Q: The target is azurin, from Pseudomonadota: MMKIIKTVLITLIVSQANSVVAASCEQTIEGNDMLQFNLKEIVMSSTCSEVTINLKHTGQLAGNIMGHNWVLSKTEDFMAVALAGGSAGPSENYVPLNDSRVIASTVIIGGGEETSVTFSLASLGIGEDYTFFCSFPGHYAIMKGAFIITN

The starting minibinder is: QSLYERLRFARRAYRFLQRAYREVDANRSDDSRAVGQSKSSLRQRLQFFRRRMARLQRQIRAQ

Predicted structure:
Amino acid sequence: MMKIIKTVLITLIVSQANSVVAASCEQTIEGNDMLQFNLKEIVMSSTCSEVTINLKHTGQLAGNIMGHNWVLSKTEDFMAVALAGGSAGPSENYVPLNDSRVIASTVIIGGGEETSVTFSLASLGIGEDYTFFCSFPGHYAIMKGAFIITN
Amino acid sequence: QSLYERLRFARRAYRFLQRAYREVDANRSDDSRAVGQSKSSLRQRLQFFRRRMARLQRQIRAQ
């Protein structure tokens, strides 16, 4: 009387996924119909290998009327880049093509739109002065702030 | 947004554009052409808002 018990040993491999905490090296900044960014500074840890900036336009005006972008340069270059951006025109998103002074840039957006840029911190340093700004012609006079890398 | 809120908003935007124009006009950049282009663009935006404010004022008066 009975039984060949075929014990099927099911080896349950529990894969412990290491939760890599993606360094939240991401900042949202808003531009509006009042010629304002909502931030005057952005602070990022030097432990971020890459940074993502999300730009939101909270206004209602079209991009050819009150367009905004987010452009990053060294502070010493900021005004020259902003002026060159104005001359580059709308087809270039008001950013000078192939200009090594531009660290990062977004496209121009209008009201209700969003865009982003991801860039490396590898060539940037603690103690260097960086300025972010909107390069739509003339907006840099008001729409600017400090980009700060800290320990 | 009410017509009054839209007018107040347009007036405030106009004042910030005036400030931006003054700051660009005071710029000591060697690139006088780029400065001129920025000023021209700001003047066009200022004109847009002057027309918008006038239109809103007329709409308010017609209520």

A: All structures and binding effects here are computed predictions, untested by experiment.

Q: The first candidate is Q37I. Gln37, in the binder's second helix, hydrogen-bonds to azurin's Ser87 and rests against it. What happens?

A: It scores far below the starting design, which remains the incumbent. No reliable binding pose emerges. Isoleucine branches close to the backbone and may be awkward in this spot.

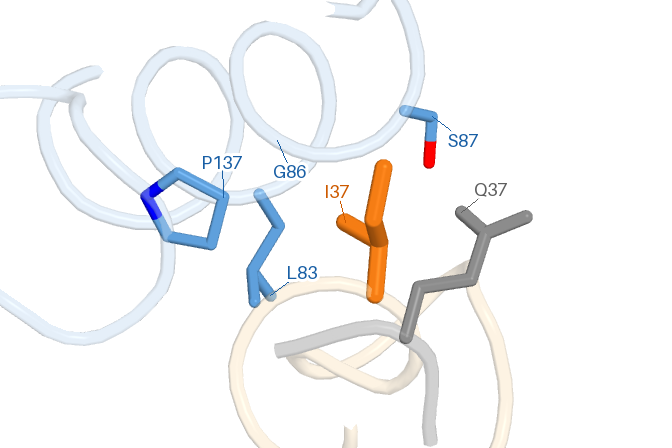
Q37I overlaid on the earlier pose near azurin's Leu83, Ser87 and Pro137, with old side chain gray, new orange and target residues blue. Only one of the repeated predictions is pictured each time, with dashes for its possible hydrogen bonds; a bond that most other predictions lack is treated as absent in the text.

Q: What about A20L? Ala20, in the first helix, sits against the target's Ile142.

A: This is a far poorer predicted binder, with no dependable placement on azurin. Leucine probably needs more room than the site offers.

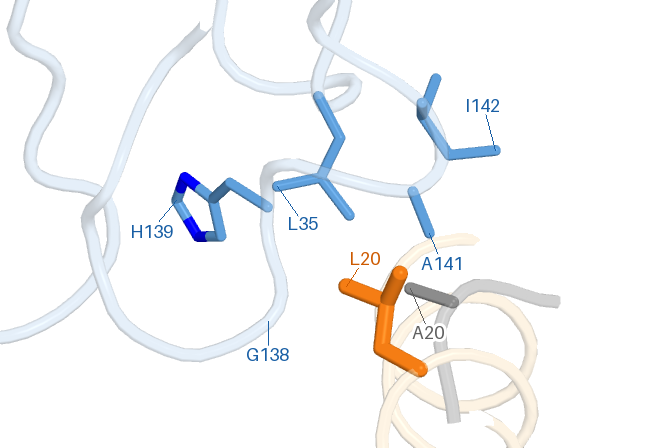
A20L beside azurin's Leu35, Gly138 and Ile142.

Q: S29W changes a binder loop residue that only grazes azurin's Leu83. How does it fare?

A: It scores below the incumbent. Trp29 finds no lasting partner, while the binder's Gln37 and Ser41 gain hydrogen bonds to the target backbone. The contacts don't explain the decline.

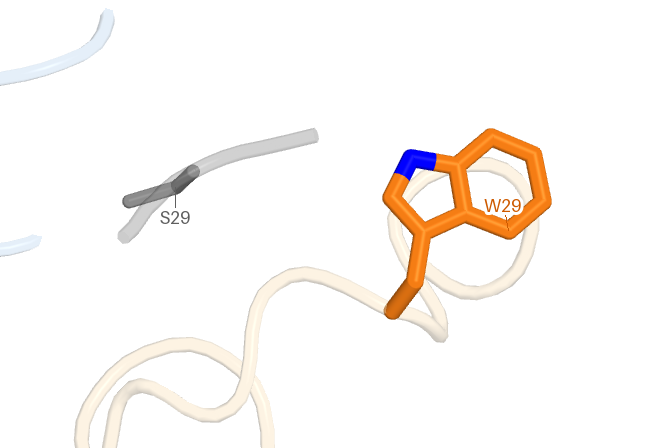
S29W with the old binder overlaid on the new pose, and no target residue near enough to draw.

Q: And E23D with V35K? Glu23 in the first helix meets azurin's Ala141, and Val35 in the second meets its Leu83.

A: The pair scores far below the incumbent and yields no convincing complex. Aspartate shortens the reach and lysine brings charge to a nonpolar contact, so either could be responsible.

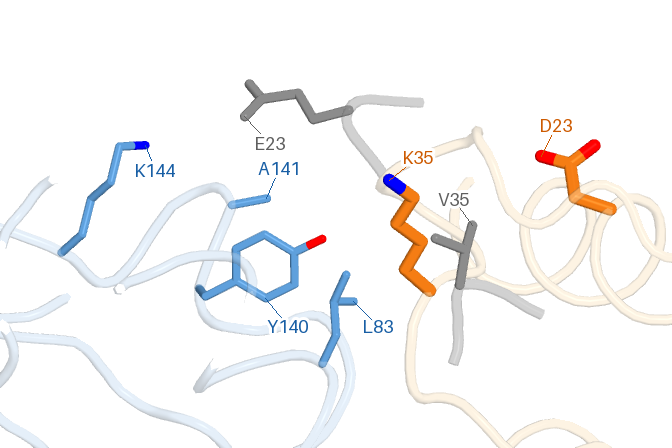
V35K and E23D near azurin's Leu83, Tyr140 and Ala141.

Q: Arg45, in the second helix, lies against the target's Ile65. What does R45W do?

A: It makes a far poorer predicted binder, whose position on azurin is uncertain. A rigid double ring may not fit where a flexible chain does.

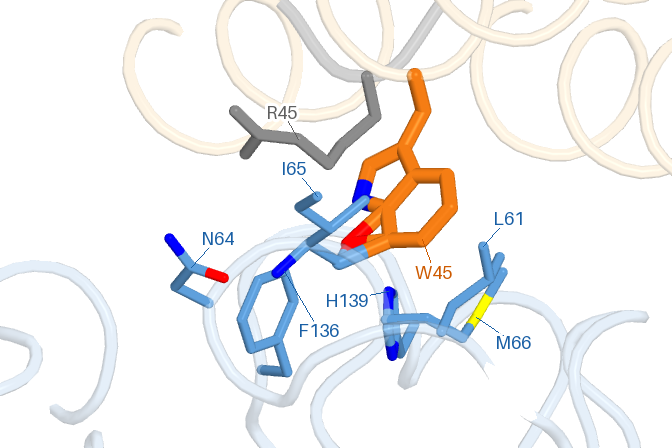
R45W among azurin's Ile65, Met66, Phe136 and His139.

Q: What if Gln37, with its hydrogen bond to azurin's Ser87, is swapped by Q37S?

A: The candidate scores about level with the incumbent, which stays. Ser37 merely brushes the target's Gly86. The side-chain bond thus looks dispensable, suggesting that isoleucine's trouble is its shape or greasiness.

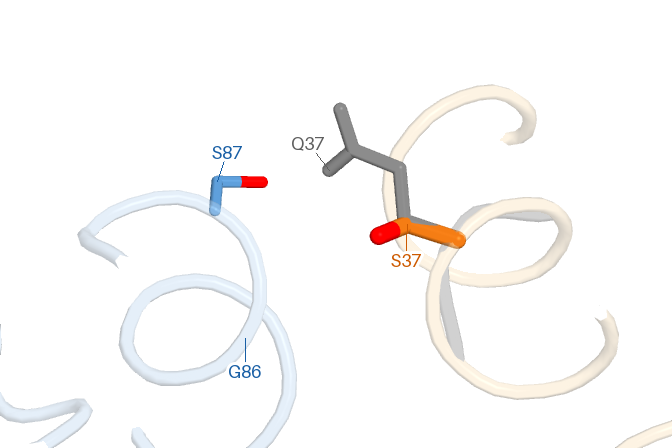
Q37S next to azurin's Gly86 and Ser87.

Q: R19Q alters a first-helix residue touching the target's Ile142. What is the result?

A: It scores far above the incumbent and replaces it. Gln19 still touches Ile142. The binder's Ser38 and Ser41 gain hydrogen bonds to the backbone of azurin's Gly138 and Pro137, and binder Ala13 reaches target Met34, though some packing by the binder's Phe16, Glu23 and Gln37 is lost. A shorter, neutral side chain may let the helices settle better on this largely nonpolar surface.

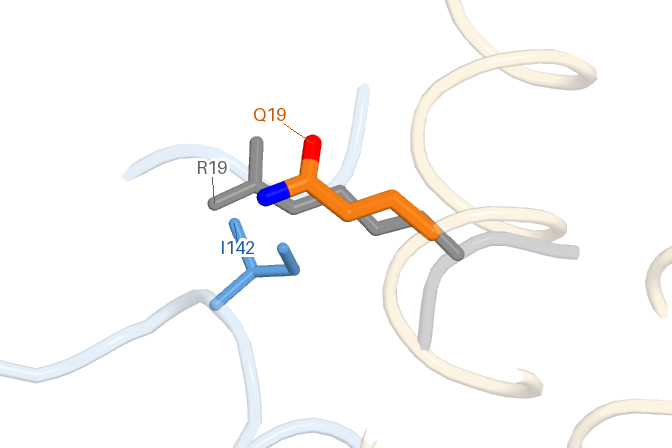
R19Q beside azurin's Ile142.

Q: Next come V35W and R45W together. Val35 touches azurin's Leu83, while Arg45 lies against its Ile65 and now hydrogen-bonds to that backbone.

A: The candidate is a far poorer predicted binder, lacking a trustworthy pose. R45W does similar damage alone in the starting design, so this reveals little about Trp35.

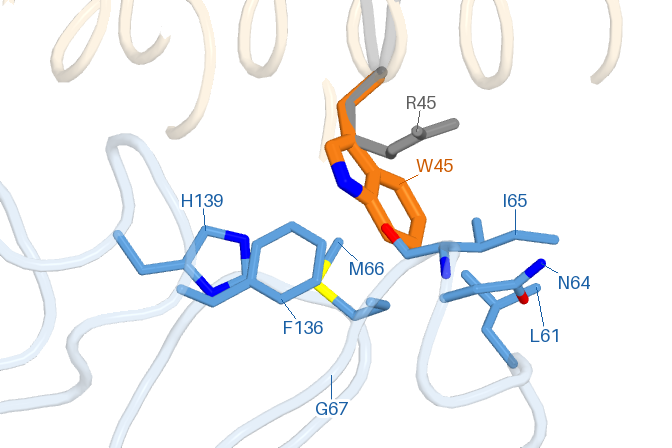
R45W overlaid on the earlier pose near azurin's Ile65, Met66 and Phe136.

Q: How about F16L with F49L? Phe16 in the first helix covers the target's Met34 and Gln36, and Phe49 in the second covers its Leu61 and Met66.

A: Together they score far below the incumbent, with no clear docking arrangement. Leucine is still hydrophobic but may cover too little surface. The two effects can't be separated.

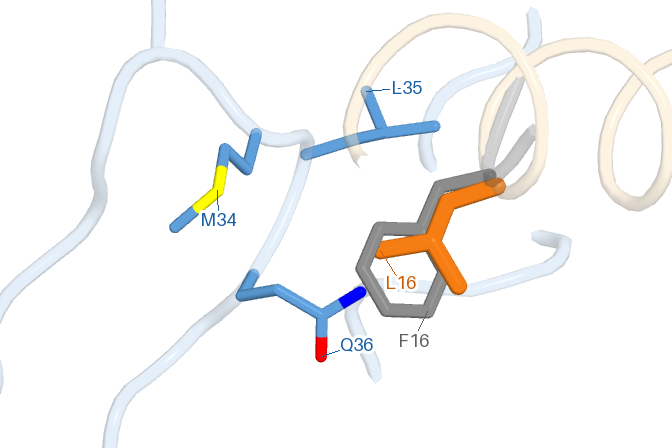
F16L overlaid on the earlier pose by azurin's Met34, Leu35 and Gln36.

Q: Phe9, in the first helix, rests on azurin's Met34. Where does F9E land?

A: It scores above the incumbent and is carried forward with R19Q. Glu9 keeps the Met34 contact but sits near the target's Asp33, a like charge. The binder's Phe16 shifts from azurin's Met34 to its Leu35 and Ile142, and binder Glu23 regains target Ala141, while the binder's Ala13 and Ala20 loosen their contacts. That repacking may help, but the contacts give no clear explanation.

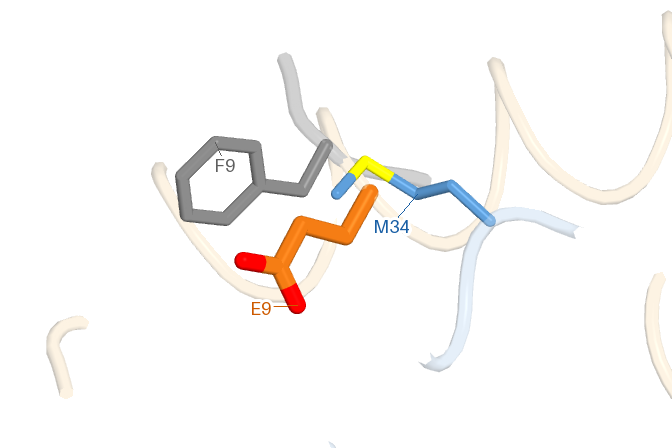
F9E against azurin's Met34.

Q: What of A34V, where the second helix's Ala34 meets the target's Leu83?

A: Its score falls far below the incumbent's, and no credible pose is found. The helix probably lies too close to azurin for valine's extra methyl groups.

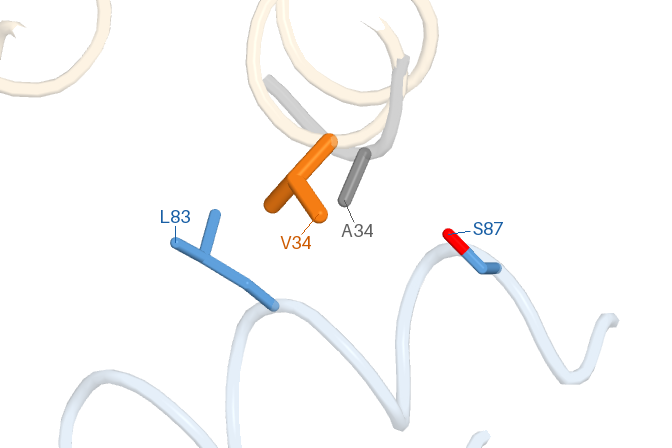
A34V overlaid on the earlier pose near azurin's Leu83 and Ser87.

Q: Ala13, in the first helix, lightly touches azurin's Asp33, Met34 and Met66. What does A13K bring?

A: A far poorer predicted binder, without a well-defined complex. Lysine could in principle pair with Asp33, but more likely crowds a long, charged chain against the methionines.

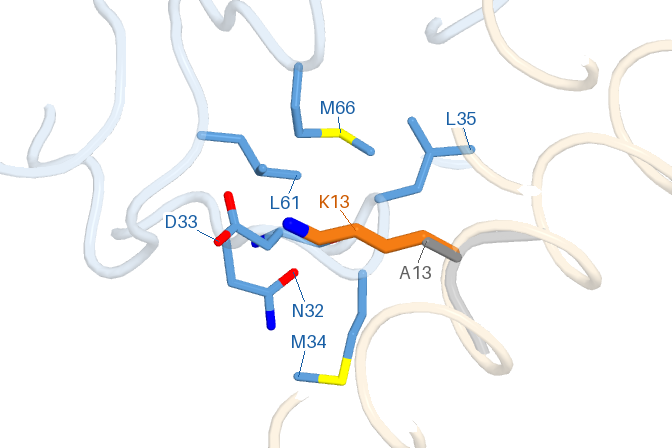
A13K overlaid on the earlier pose among azurin's Asp33, Met34 and Met66.

Q: Now A13G with R45Q. Ala13 has those same light contacts, and Arg45 lies on the target's Ile65.

A: This is a better predicted binder, and both swaps join the incumbent. Gly13 just skims azurin's Asp33 and Met34. Gln45 lies against its Phe136 and hydrogen-bonds to its His139 and Pro137 backbone. The binder's Leu17 and Arg52 reach target Met66 and Leu61 respectively, and binder Glu9 is no longer close to Asp33. Glutamine's amide seems well matched to this loop and glycine may permit a closer approach, but neither swap is tested alone.

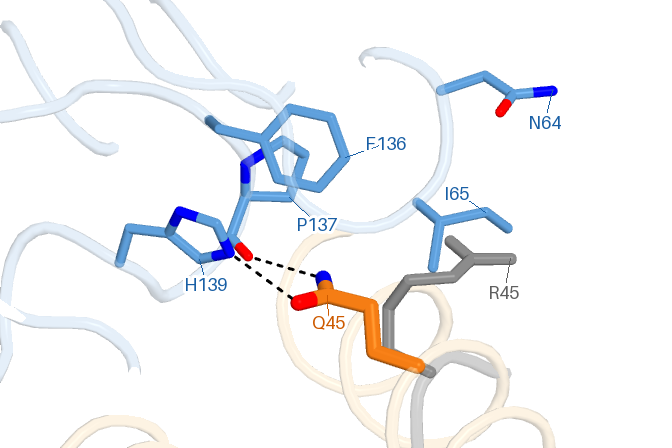
R45Q beside azurin's Ile65, Phe136, Pro137 and His139.

Q: A34G removes the methyl group that touches azurin's Leu83. How does that compare?

A: The predicted binding is essentially unchanged, so Ala34 stays. Gly34 hardly reaches Leu83, but the binder's Asp31 does. New hydrogen bonds to the target backbone may offset packing lost elsewhere. Given the valine result, smallness seems to be what matters here.

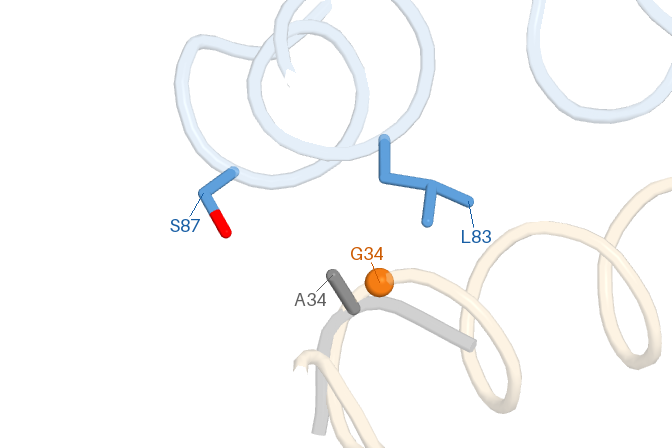
A34G near azurin's Leu83 and Ser87.

Q: Ala20 now only brushes the target's Leu35, Gly138, Ala141 and Ile142. What happens with A20Y?

A: It scores far below the incumbent. The binder adopts a different pose, with Tyr20 on azurin's Pro137 and Gly138. As with leucine, the original arrangement apparently has no room for bulk.

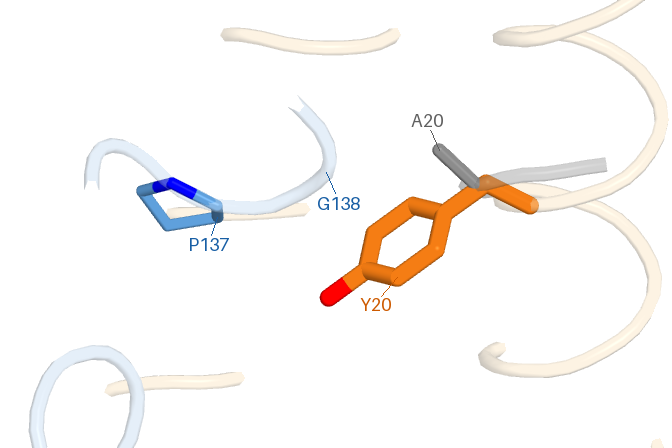
A20Y by azurin's Pro137 and Gly138, with the old binder overlaid on the new pose.

Q: And F16I plus F48W? Phe16 touches azurin's Leu35, Gln36 and Ile142, and Phe48, in the second helix, touches its Leu61 and Ile65.

A: The combination is a poorer predicted binder. Ile16 trades the target's Gln36 for Met34, Trp48 keeps the same partners, and the binder's Glu23 and Gln37 lose packing. Either new shape might disturb how the helices sit.

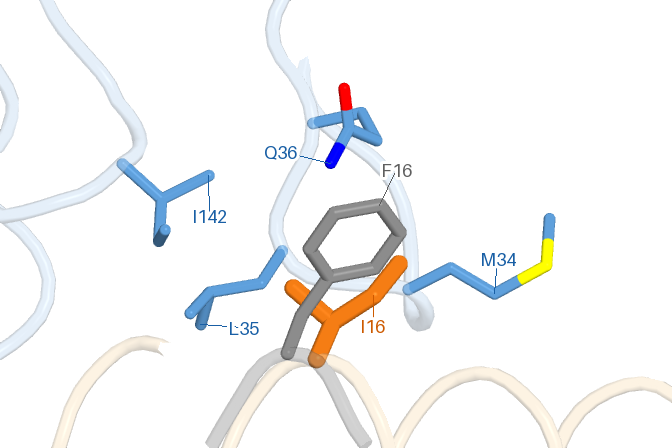
F16I among azurin's Met34, Leu35, Gln36 and Ile142.

Q: What about A34G with F49A? Ala34 meets the target's Leu83, and Phe49 its Leu61 and Met66.

A: This candidate scores far below the incumbent and has no reliable pose. Since A34G alone makes little difference, F49A is the likely cause, presumably by leaving a hydrophobic gap.

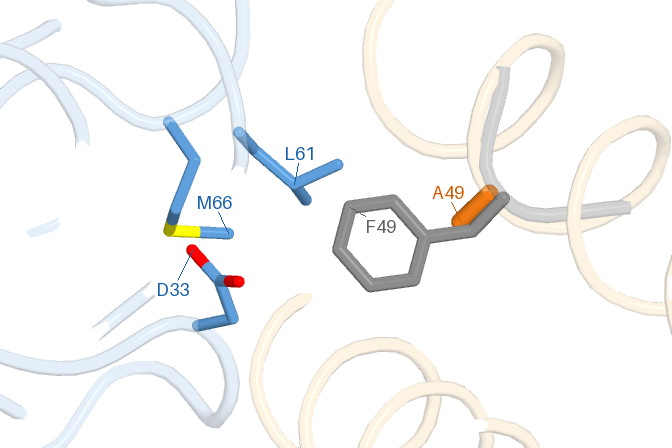
F49A overlaid on the earlier pose near azurin's Asp33, Leu61 and Met66.

Q: Which design comes out best overall?

A: The one carrying F9E, A13G, R19Q and R45Q. It is a far better predicted binder than the start, with a confidently modeled interface: QSLYERLREARRGYRFLQQAYREVDANRSDDSRAVGQSKSSLRQQLQFFRRRMARLQRQIRAQ

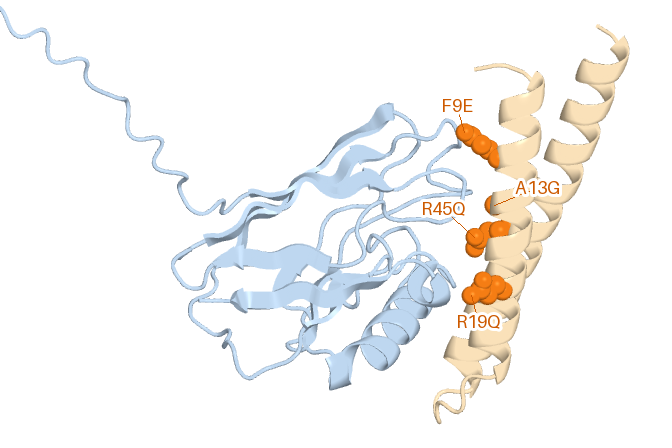
The final complex, with azurin pale blue, the binder pale orange and side chains changed from the start as orange spheres.

Q: What does this target want from a binder?

A: The predictions favor hydrophobic coverage of azurin's loops. The binder's Phe16 and Leu17 cover the area around target Leu35, while its Phe48 and Phe49 cover target Leu61, Ile65 and Met66. The case for a large hydrophobic side chain is clearest at position 49, as positions 16 and 48 change only in pairs. Toward the binder's connecting loop, Val24 and Asn27 meet azurin's Tyr140, and Ala34 and Val35 meet its Leu83.

Small residues are favored at binder positions 13, 20 and 34. Neutral glutamine is preferred to arginine at 19, and appears to suit 45, where it can hydrogen-bond to the target's Pro137 and His139. Glutamate is preferred to phenylalanine at 9, and 37 accepts glutamine or serine.

The predictions argue against enlarging those small residues, placing isoleucine at 37, or putting tryptophan at 29 or 45.